Designing a minibinder against an archease-like protein from Triparma

The target is an archease-like protein from Triparma, possibly just one domain of it. The binding site runs along a helix, where acidic D97, E98 and D105 sit among L100, Y101, F103 and H104. Nearby are M62, a loop running from F134 to E144, and a strand carrying K146.

Target sequence: MGIVDQQSLESDRLQSLQASSGSAKPGNYEYLPHTADIQLHSWGADLPEALGDLAKAMFGYMTDLNLVHAGEGPQGGGREISVEGHDLHTMVFAFLDEWLYRFHDEGFVGKEIEVYDLDEVKGRCKTRGVGEVFDMKKHKQGTEVKAITYSNMQVIKTDKRVDVYVIIDI

Starting binder: QLYSEAEIERFFRRLDQEIERLGLDVEVDPTDRAMYTRIFERRGGDIEVAVAKAIPRFEWRLNQ

A model of the two together, with the target as the first chain:
Amino acid sequence: MGIVDQQSLESDRLQSLQASSGSAKPGNYEYLPHTADIQLHSWGADLPEALGDLAKAMFGYMTDLNLVHAGEGPQGGGREISVEGHDLHTMVFAFLDEWLYRFHDEGFVGKEIEVYDLDEVKGRCKTRGVGEVFDMKKHKQGTEVKAITYSNMQVIKTDKRVDVYVIIDI
Amino acid sequence: QLYSEAEIERFFRRLDQEIERLGLDVEVDPTDRAMYTRIFERRGGDIEVAVAKAIPRFEWRLNQ
Repeated sequence: MGIVDQQSLESDRLQSLQASSGSAKPGNYEYLPHTADIQLHSWGADLPEALGDLAKAMFGYMTDLNLVHAGEGPQGGGREISVEGHDLHTMVFAFLDEWLYRFHDEGFVGKEIEVYDLDEVKGRCKTRGVGEVFDMKKHKQGTEVKAITYSNMQVIKTDKRVDVYVIIDI
Repeated sequence: QLYSEAEIERFFRRLDQEIERLGLDVEVDPTDRAMYTRIFERRGGDIEVAVAKAIPRFEWRLNQ
């Protein structure tokens, strides 16, 4: 049973509940349509590595990174951001959200993202990325990422590995 | 809040007008409010600059 099968079953269930709700008014509640989402999963030997690949996963969902040529064009270049949260999860949110802002504001798509300074206790992160501005004549369009969520966000650490899970709205 | 609700609404009205002027068959929807308000605010409340930043994203969305 694949992920697509589960999403199809949930869509059918929602339609059934809405039809039933329309025939009676049982109380002060309703069922609303849910927008599509996708779960990003990244990993690494440590949290900085997992976070860098998390951002890369987000950009790779929006465009084909094989067509992104950082440092080869006159507009190629780096971007540097710093983010702060209150704890680990709010820092992960702020990290992805700031990279997503760069896409919406200027069209930046990052081919490689590095976290080079991380304070997990204070929830602070400095990160840099290399890539270029999305160009419809050069790049392939994937799926727009609209928002980062806290839904089922997980940072799972073992002695040798960190896994990060984040659900994003599309 | 750095900008009044009236200023933010003026930005979104101008964005809607530009989408229509360009003939783009897309719409701004409620899920766009947080991101594009942030763009407007970080661009110093400059409506024309913020609209210019937003339009390529709505052109991108048209091709989905």

The binder is a 64-residue minibinder that meets the site mainly with its second and third helices. Each round makes one or more substitutions in the parent, the best design so far, and compares the result with it. All structures and binding effects here come from computation, not experiment.

Round 1 changes E to R at position 41, a residue in the binder's second helix with no stable target contact. This is predicted to impair binding severely. The complex can no longer be modelled with confidence. One possibility is that another arginine crowds positive charge beside the binder's R38, R42 and R43. The parent stays.

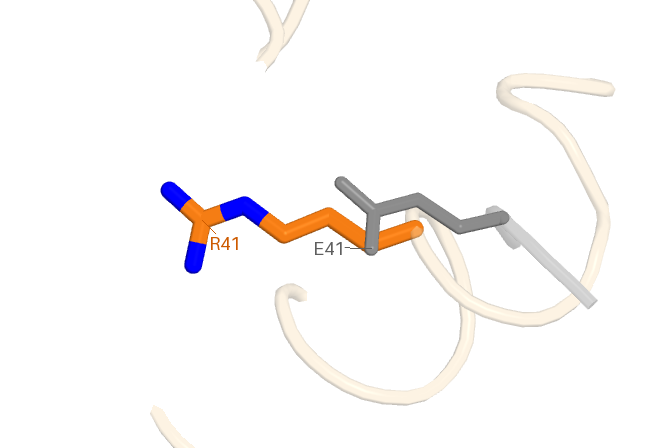
E to R at position 41, with no target residue close enough to draw; close-ups show the old side chain in gray, the new in orange and target residues in blue. In every panel, a dashed line is a polar contact in that particular model; the text goes by what most predictions agree on, which may be fewer bonds.

Round 2 combines Y to F at position 36, R to N at position 43 and W to F at position 60. Y36 hydrogen-bonds to the target's H104, R43 forms a salt bridge with its D105, and W60, in the third helix, lies against its M62, F103, F134 and Q141 through E144. Predicted binding is about the same, so the parent stays. Without the hydroxyl, F36 only grazes H104, and the smaller F60 no longer reaches G142 or T143. N43 hydrogen-bonds to D105, which gains a salt bridge from the binder's K53. Gains and losses may cancel.

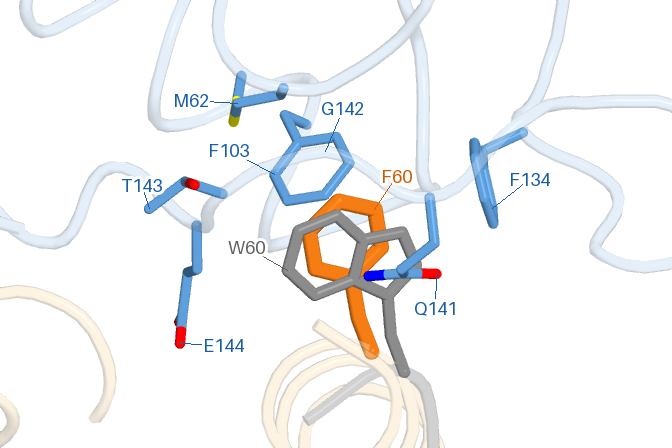
W to F at position 60, with target M62, F103, F134 and Q141 through E144.

Round 3 tries K to H at position 53, where the third-helix lysine just brushes the target's H104 and D105. The prediction is that this greatly impairs binding, and it is dropped. H53 hydrogen-bonds to D105, but the binder's D29 loses its salt bridge with target K146, and its M35 leaves target L100 and Y101. The shorter histidine may gain its bonds by pulling the binder out of position.

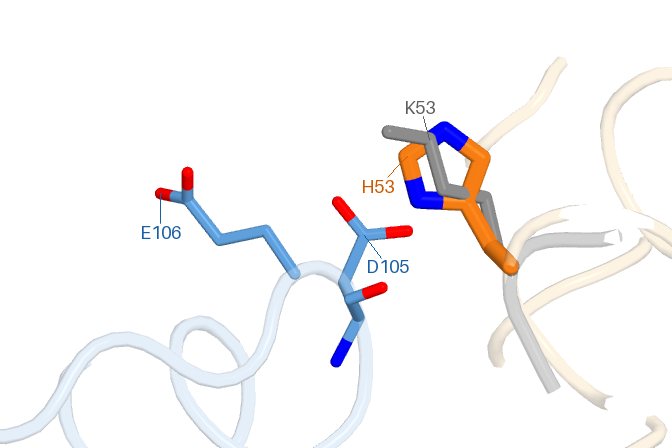
K to H at position 53, with target D105 and E106.

Round 4 changes D to K at position 29, M to F at position 35 and R to S at position 61. D29, in a loop, pairs with the target's K146; M35 rests on its L100, Y101 and H104; and R61 pairs with its E144 while lying near the like-charged K146. The set is predicted to impair binding badly and is discarded. No reliable pose emerges. Removing salt bridges and forcing a rigid ring into methionine's place could each hurt, but their effects cannot be separated.

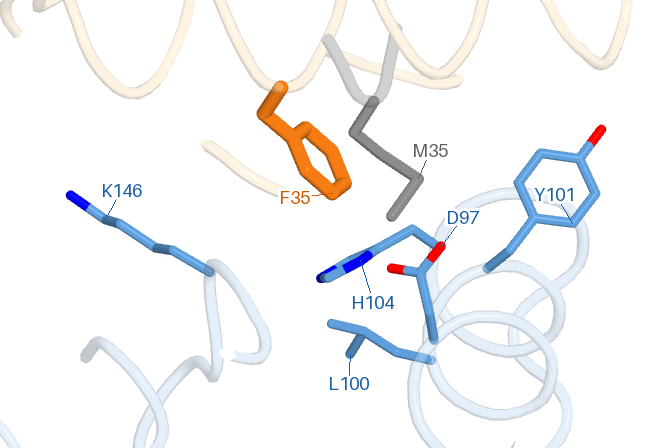
M to F at position 35, with target D97, L100, Y101, H104 and K146.

Round 5 substitutes R to A at position 43, the second-helix residue paired with the target's D105. Predicted binding is greatly impaired, and the parent stays. Alanine makes no lasting contact. The binder's K53 takes over D105 and its D32 replaces D29 at target K146, while its M35 slips off target L100. A methyl group probably offers too little to hold this end of the helix in place.

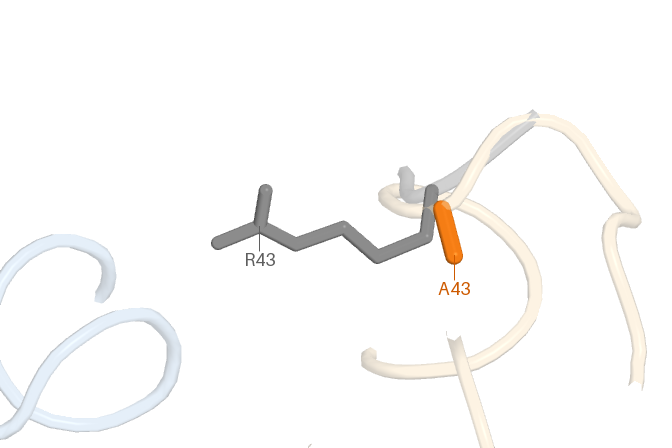
R to A at position 43, with the old binder laid onto the new pose and no target residue close enough to draw.

Round 6 makes R to N at position 43, starting from the same salt bridge with target D105. It is predicted to improve binding and becomes the parent. N43 hydrogen-bonds to D105, and the binder's K53 supplies the salt bridge. Asparagine seems to leave room for the lysine while keeping a polar contact that alanine cannot make. This also suggests that one or both phenylalanines in round 2 offset its benefit.

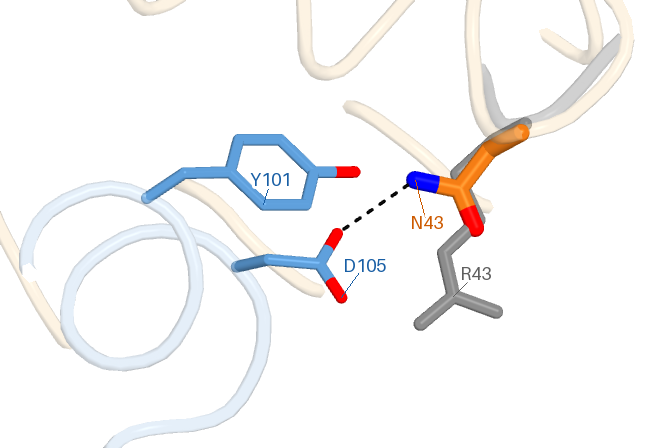
R to N at position 43, with target Y101 and D105.

Round 7 tests A to V at position 54, a third-helix residue without a steady target contact. Predicted binding is essentially unchanged, so alanine stays. Valine makes no contact either. The binder's D32 gains a salt bridge with target K146 while its W60 lets go of target M62 and F103, which may be an even trade.

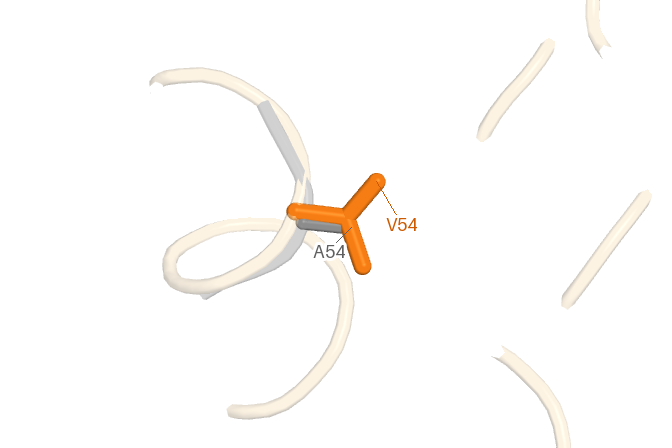
A to V at position 54, with no target residue near enough to show.

Round 8 changes I to F at position 39, where the second helix presses against the target's Y101, H104 and D105. A large impairment of binding is predicted, and isoleucine stays. F39 touches only H104. The binder's M35 loses target L100 and Y101, and its N43 loses the bond to D105. The ring is probably too bulky to let the helices sit closely together.

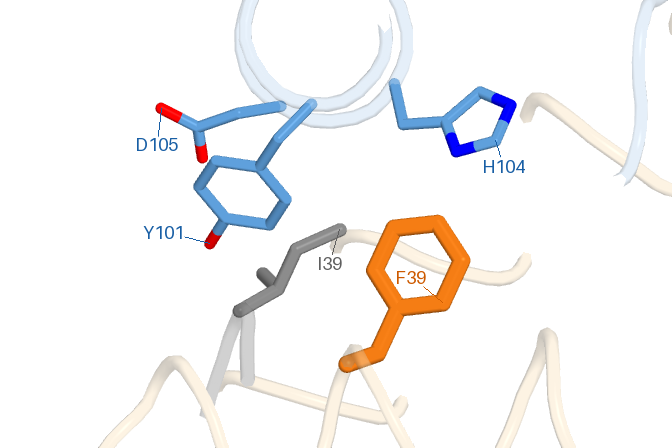
I to F at position 39, with target Y101, H104 and D105.

Round 9 brings N to Y at position 63, where the end of the third helix rests on the target's M136. This is predicted to impair binding sharply and is not kept. The pose becomes uncertain, so the contacts offer no explanation, though tyrosine may be too large for this spot.

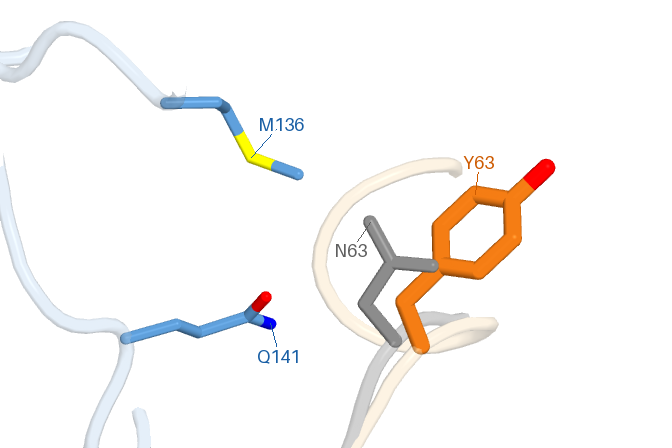
N to Y at position 63, with target M136 and Q141.

Round 10 swaps R to K at position 38, a second-helix residue that forms a salt bridge with the target's D97 and lies against its Y101. The swap is predicted to improve binding and is carried forward. Lysine keeps both interactions. Elsewhere, the binder's R57 and Q64 gain hydrogen bonds to the target backbone at H104 and E144, respectively. The slimmer charged tip may let the binder settle more comfortably.

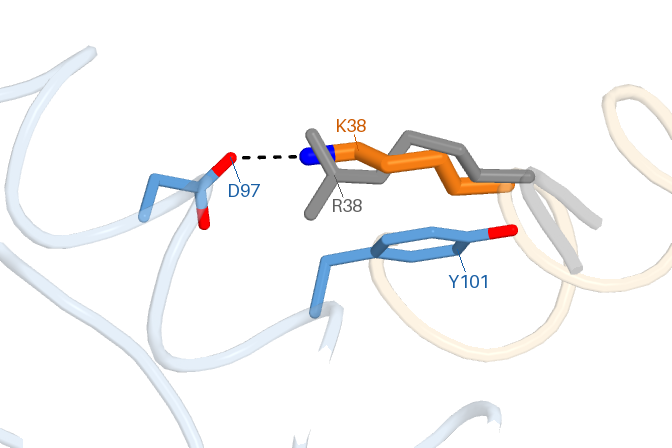
R to K at position 38, with target D97 and Y101.

Round 11 makes Q to E at position 17, in the first helix and clear of the target. Predicted binding hardly moves, and the parent stays. E17 also makes no contact, so its charge probably matters little to the interface.

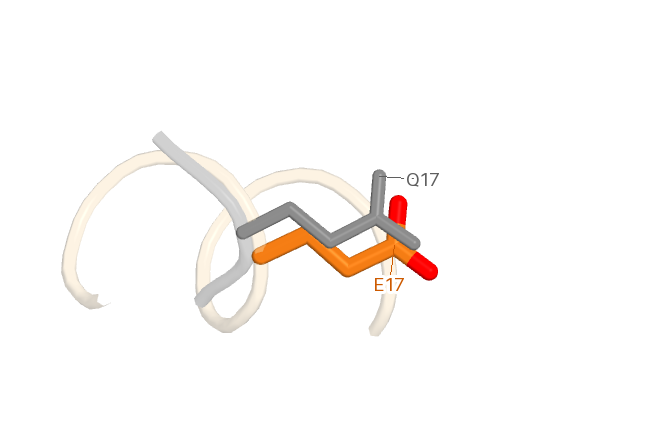
Q to E at position 17, with no target residue within drawing range.

Round 12 combines E to K at position 20, V to I at position 28 and T to L at position 37. These lie in the first helix, a loop and the second helix, none in steady contact with the target. Together they are predicted to impair binding and are dropped. The new residues make no contacts either, but the binder's T31 and Y36 stop resting on the target's T35 and H104, respectively. The cause may be indirect and cannot be assigned to one substitution.

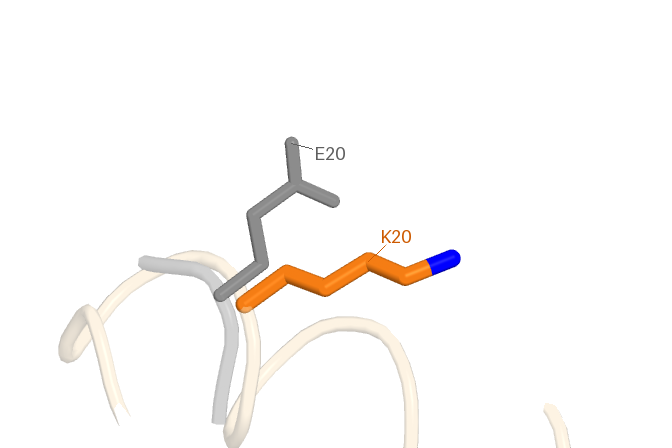
E to K at position 20, with no target residue close enough to draw.

Round 13 returns to E to R at position 41, still without a target contact, on a parent that now carries N43 and K38. The predicted effect on binding is negligible, and glutamate stays. R41 finds no partner, and the binder's W60 loses touch with target G142 and T143. Having fewer arginines nearby might explain the contrast with round 1, though the contacts do not establish this.

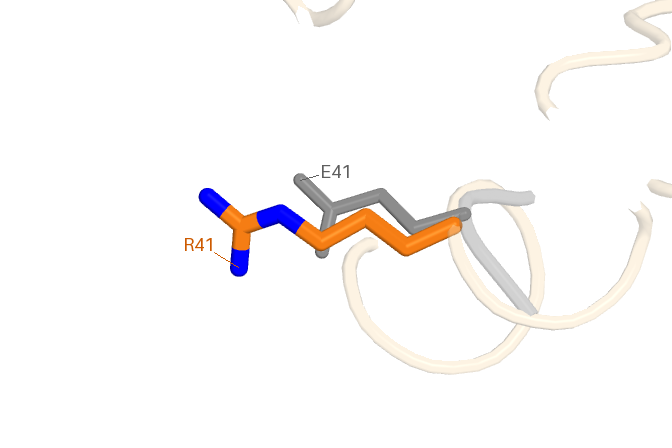
E to R at position 41, with no target residue near enough to show.

Round 14 tries R to F at position 57. This third-helix arginine lies along the target's F103 and H104 and hydrogen-bonds to the H104 backbone. The substitution is predicted to impair binding severely and is rejected. No dependable pose is found. Despite the aromatic neighbors, this position seems to suit a long, flexible side chain with a polar tip.

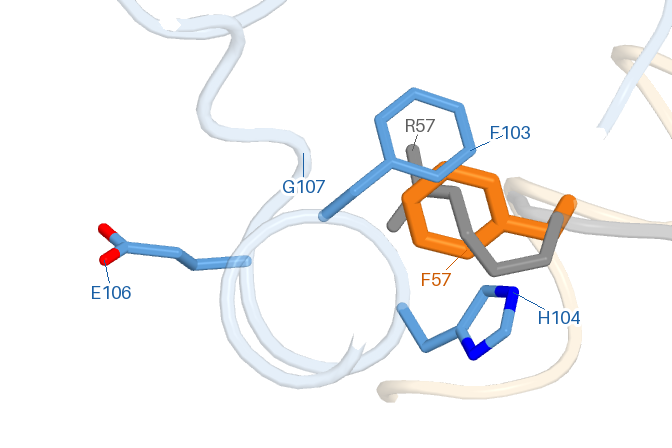
R to F at position 57, with target F103, H104, E106 and G107.

Round 15 changes Q to E at position 17, A to E at position 34 and E to L at position 59, one in each helix and none steadily touching the target. The combination is predicted to impair binding, so the parent stays. The new residues remain out of contact, but the binder's T31 and D32 displace D29 at target K146, and its M35 leaves target L100. Since E17 alone was neutral in round 11, the other substitutions are likelier causes.

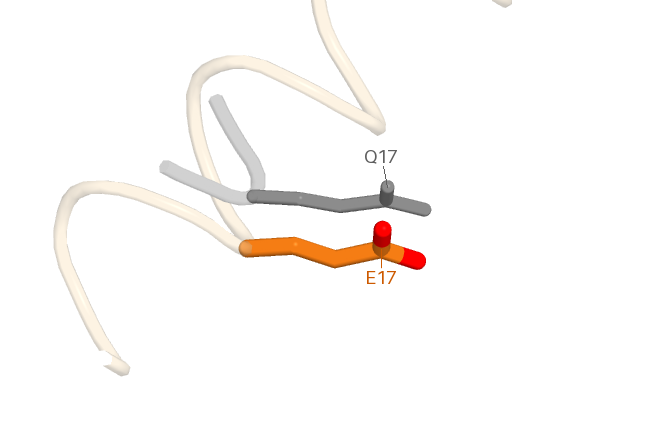
Q to E at position 17, with no target residue close enough to draw.

Round 16 pairs R to K at position 13 with F to Y at position 40 and A to S at position 50, again one per helix and all without stable target contacts. Predicted binding is impaired, and the set is discarded. None gains a contact, while the binder's Y36 gains a hydrogen bond to target H104. The contacts do not explain the decline; the added hydroxyls might disturb the binder's own packing.

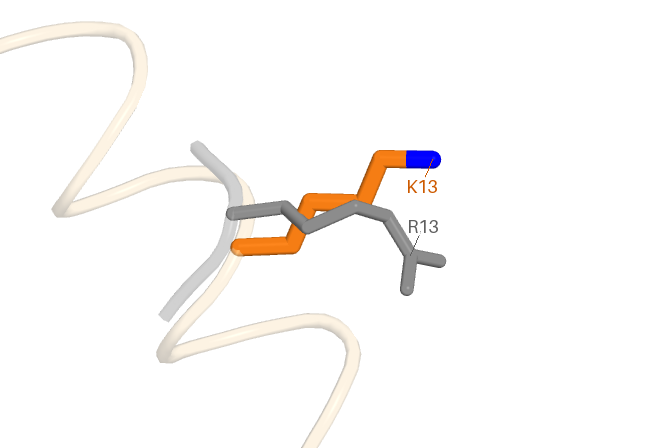
R to K at position 13, with no target residue within drawing range.

Round 17 makes L to V at position 2, P to D at position 30 and A to E at position 52. They sit in the opening loop, second helix and third helix, none holding a target contact. The set is predicted to improve binding and becomes the parent. Though the new residues stay off the target, the binder's Y36 gains a hydrogen bond to target H104 and its K53 gains one to the D105 backbone, while its R57 loses one. The binder's D32 also moves clear of the like-charged target E144. A better overall seating is plausible, but no single substitution can take the credit.

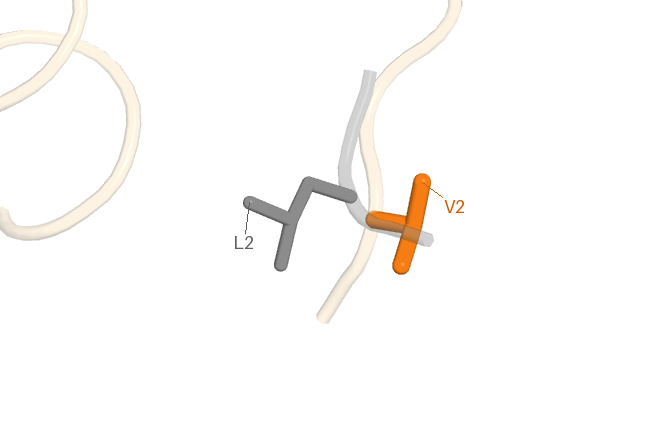
L to V at position 2, with no target residue near enough to show.

Round 18 substitutes D to A at position 32, a second-helix residue that only skims the target's K146. The prediction is that binding is greatly impaired, so aspartate stays. A32 sits against K146, but the binder's T31 loses that contact and its Y36 comes away from target H104. The aspartate may help through longer-range attraction to K146 or by stabilizing the start of its helix.

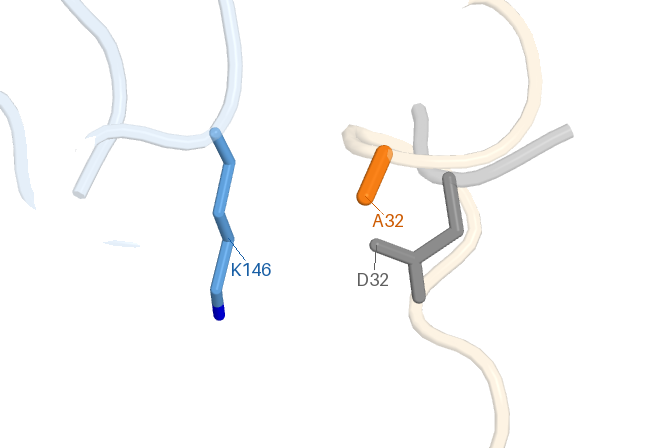
D to A at position 32, with target K146.

The best design is the one from round 17, carrying V2, D30, K38, N43 and E52. It is predicted to bind far better than the starting binder, with a confidently modelled interface.

Final binder: QVYSEAEIERFFRRLDQEIERLGLDVEVDDTDRAMYTKIFERNGGDIEVAVEKAIPRFEWRLNQ

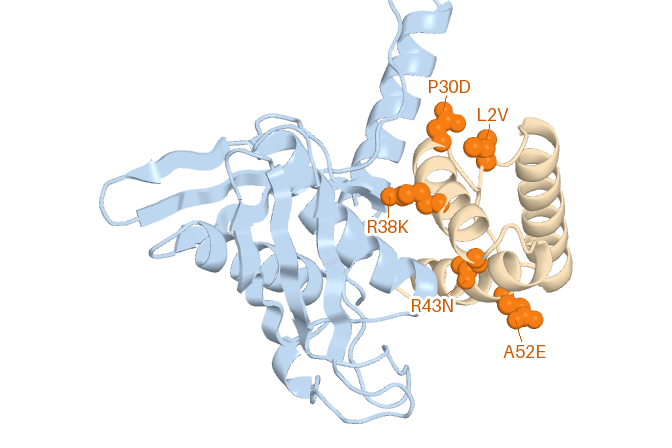
The whole final complex, with the target in pale blue, the binder in pale orange and side chains that differ from the start as orange spheres.

The predictions favor a binder that covers the target's Y101 and H104 with moderately sized hydrophobic side chains, M35 and I39, supported by Y36 bonding to H104. The target's acids call for positive partners: binder K38 for D97, R42 for E98, K53 for D105 and R61 for E144. A small polar residue at binder position 43 helps hold D105, while acidic D29 and D32 suit the region around target K146. In the third helix, flexible R57 lies along target F103 and H104, the broad ring of W60 spans M62, F103 and the adjoining loop, and compact N63 meets M136.

The predictions argue against bulky aromatics at binder positions 39, 57 and 63, histidine at 53, and alanine at 32 or 43. They also disfavor new contacts that come at the cost of the central hydrophobic packing, and give reason for care even at positions that never touch the target.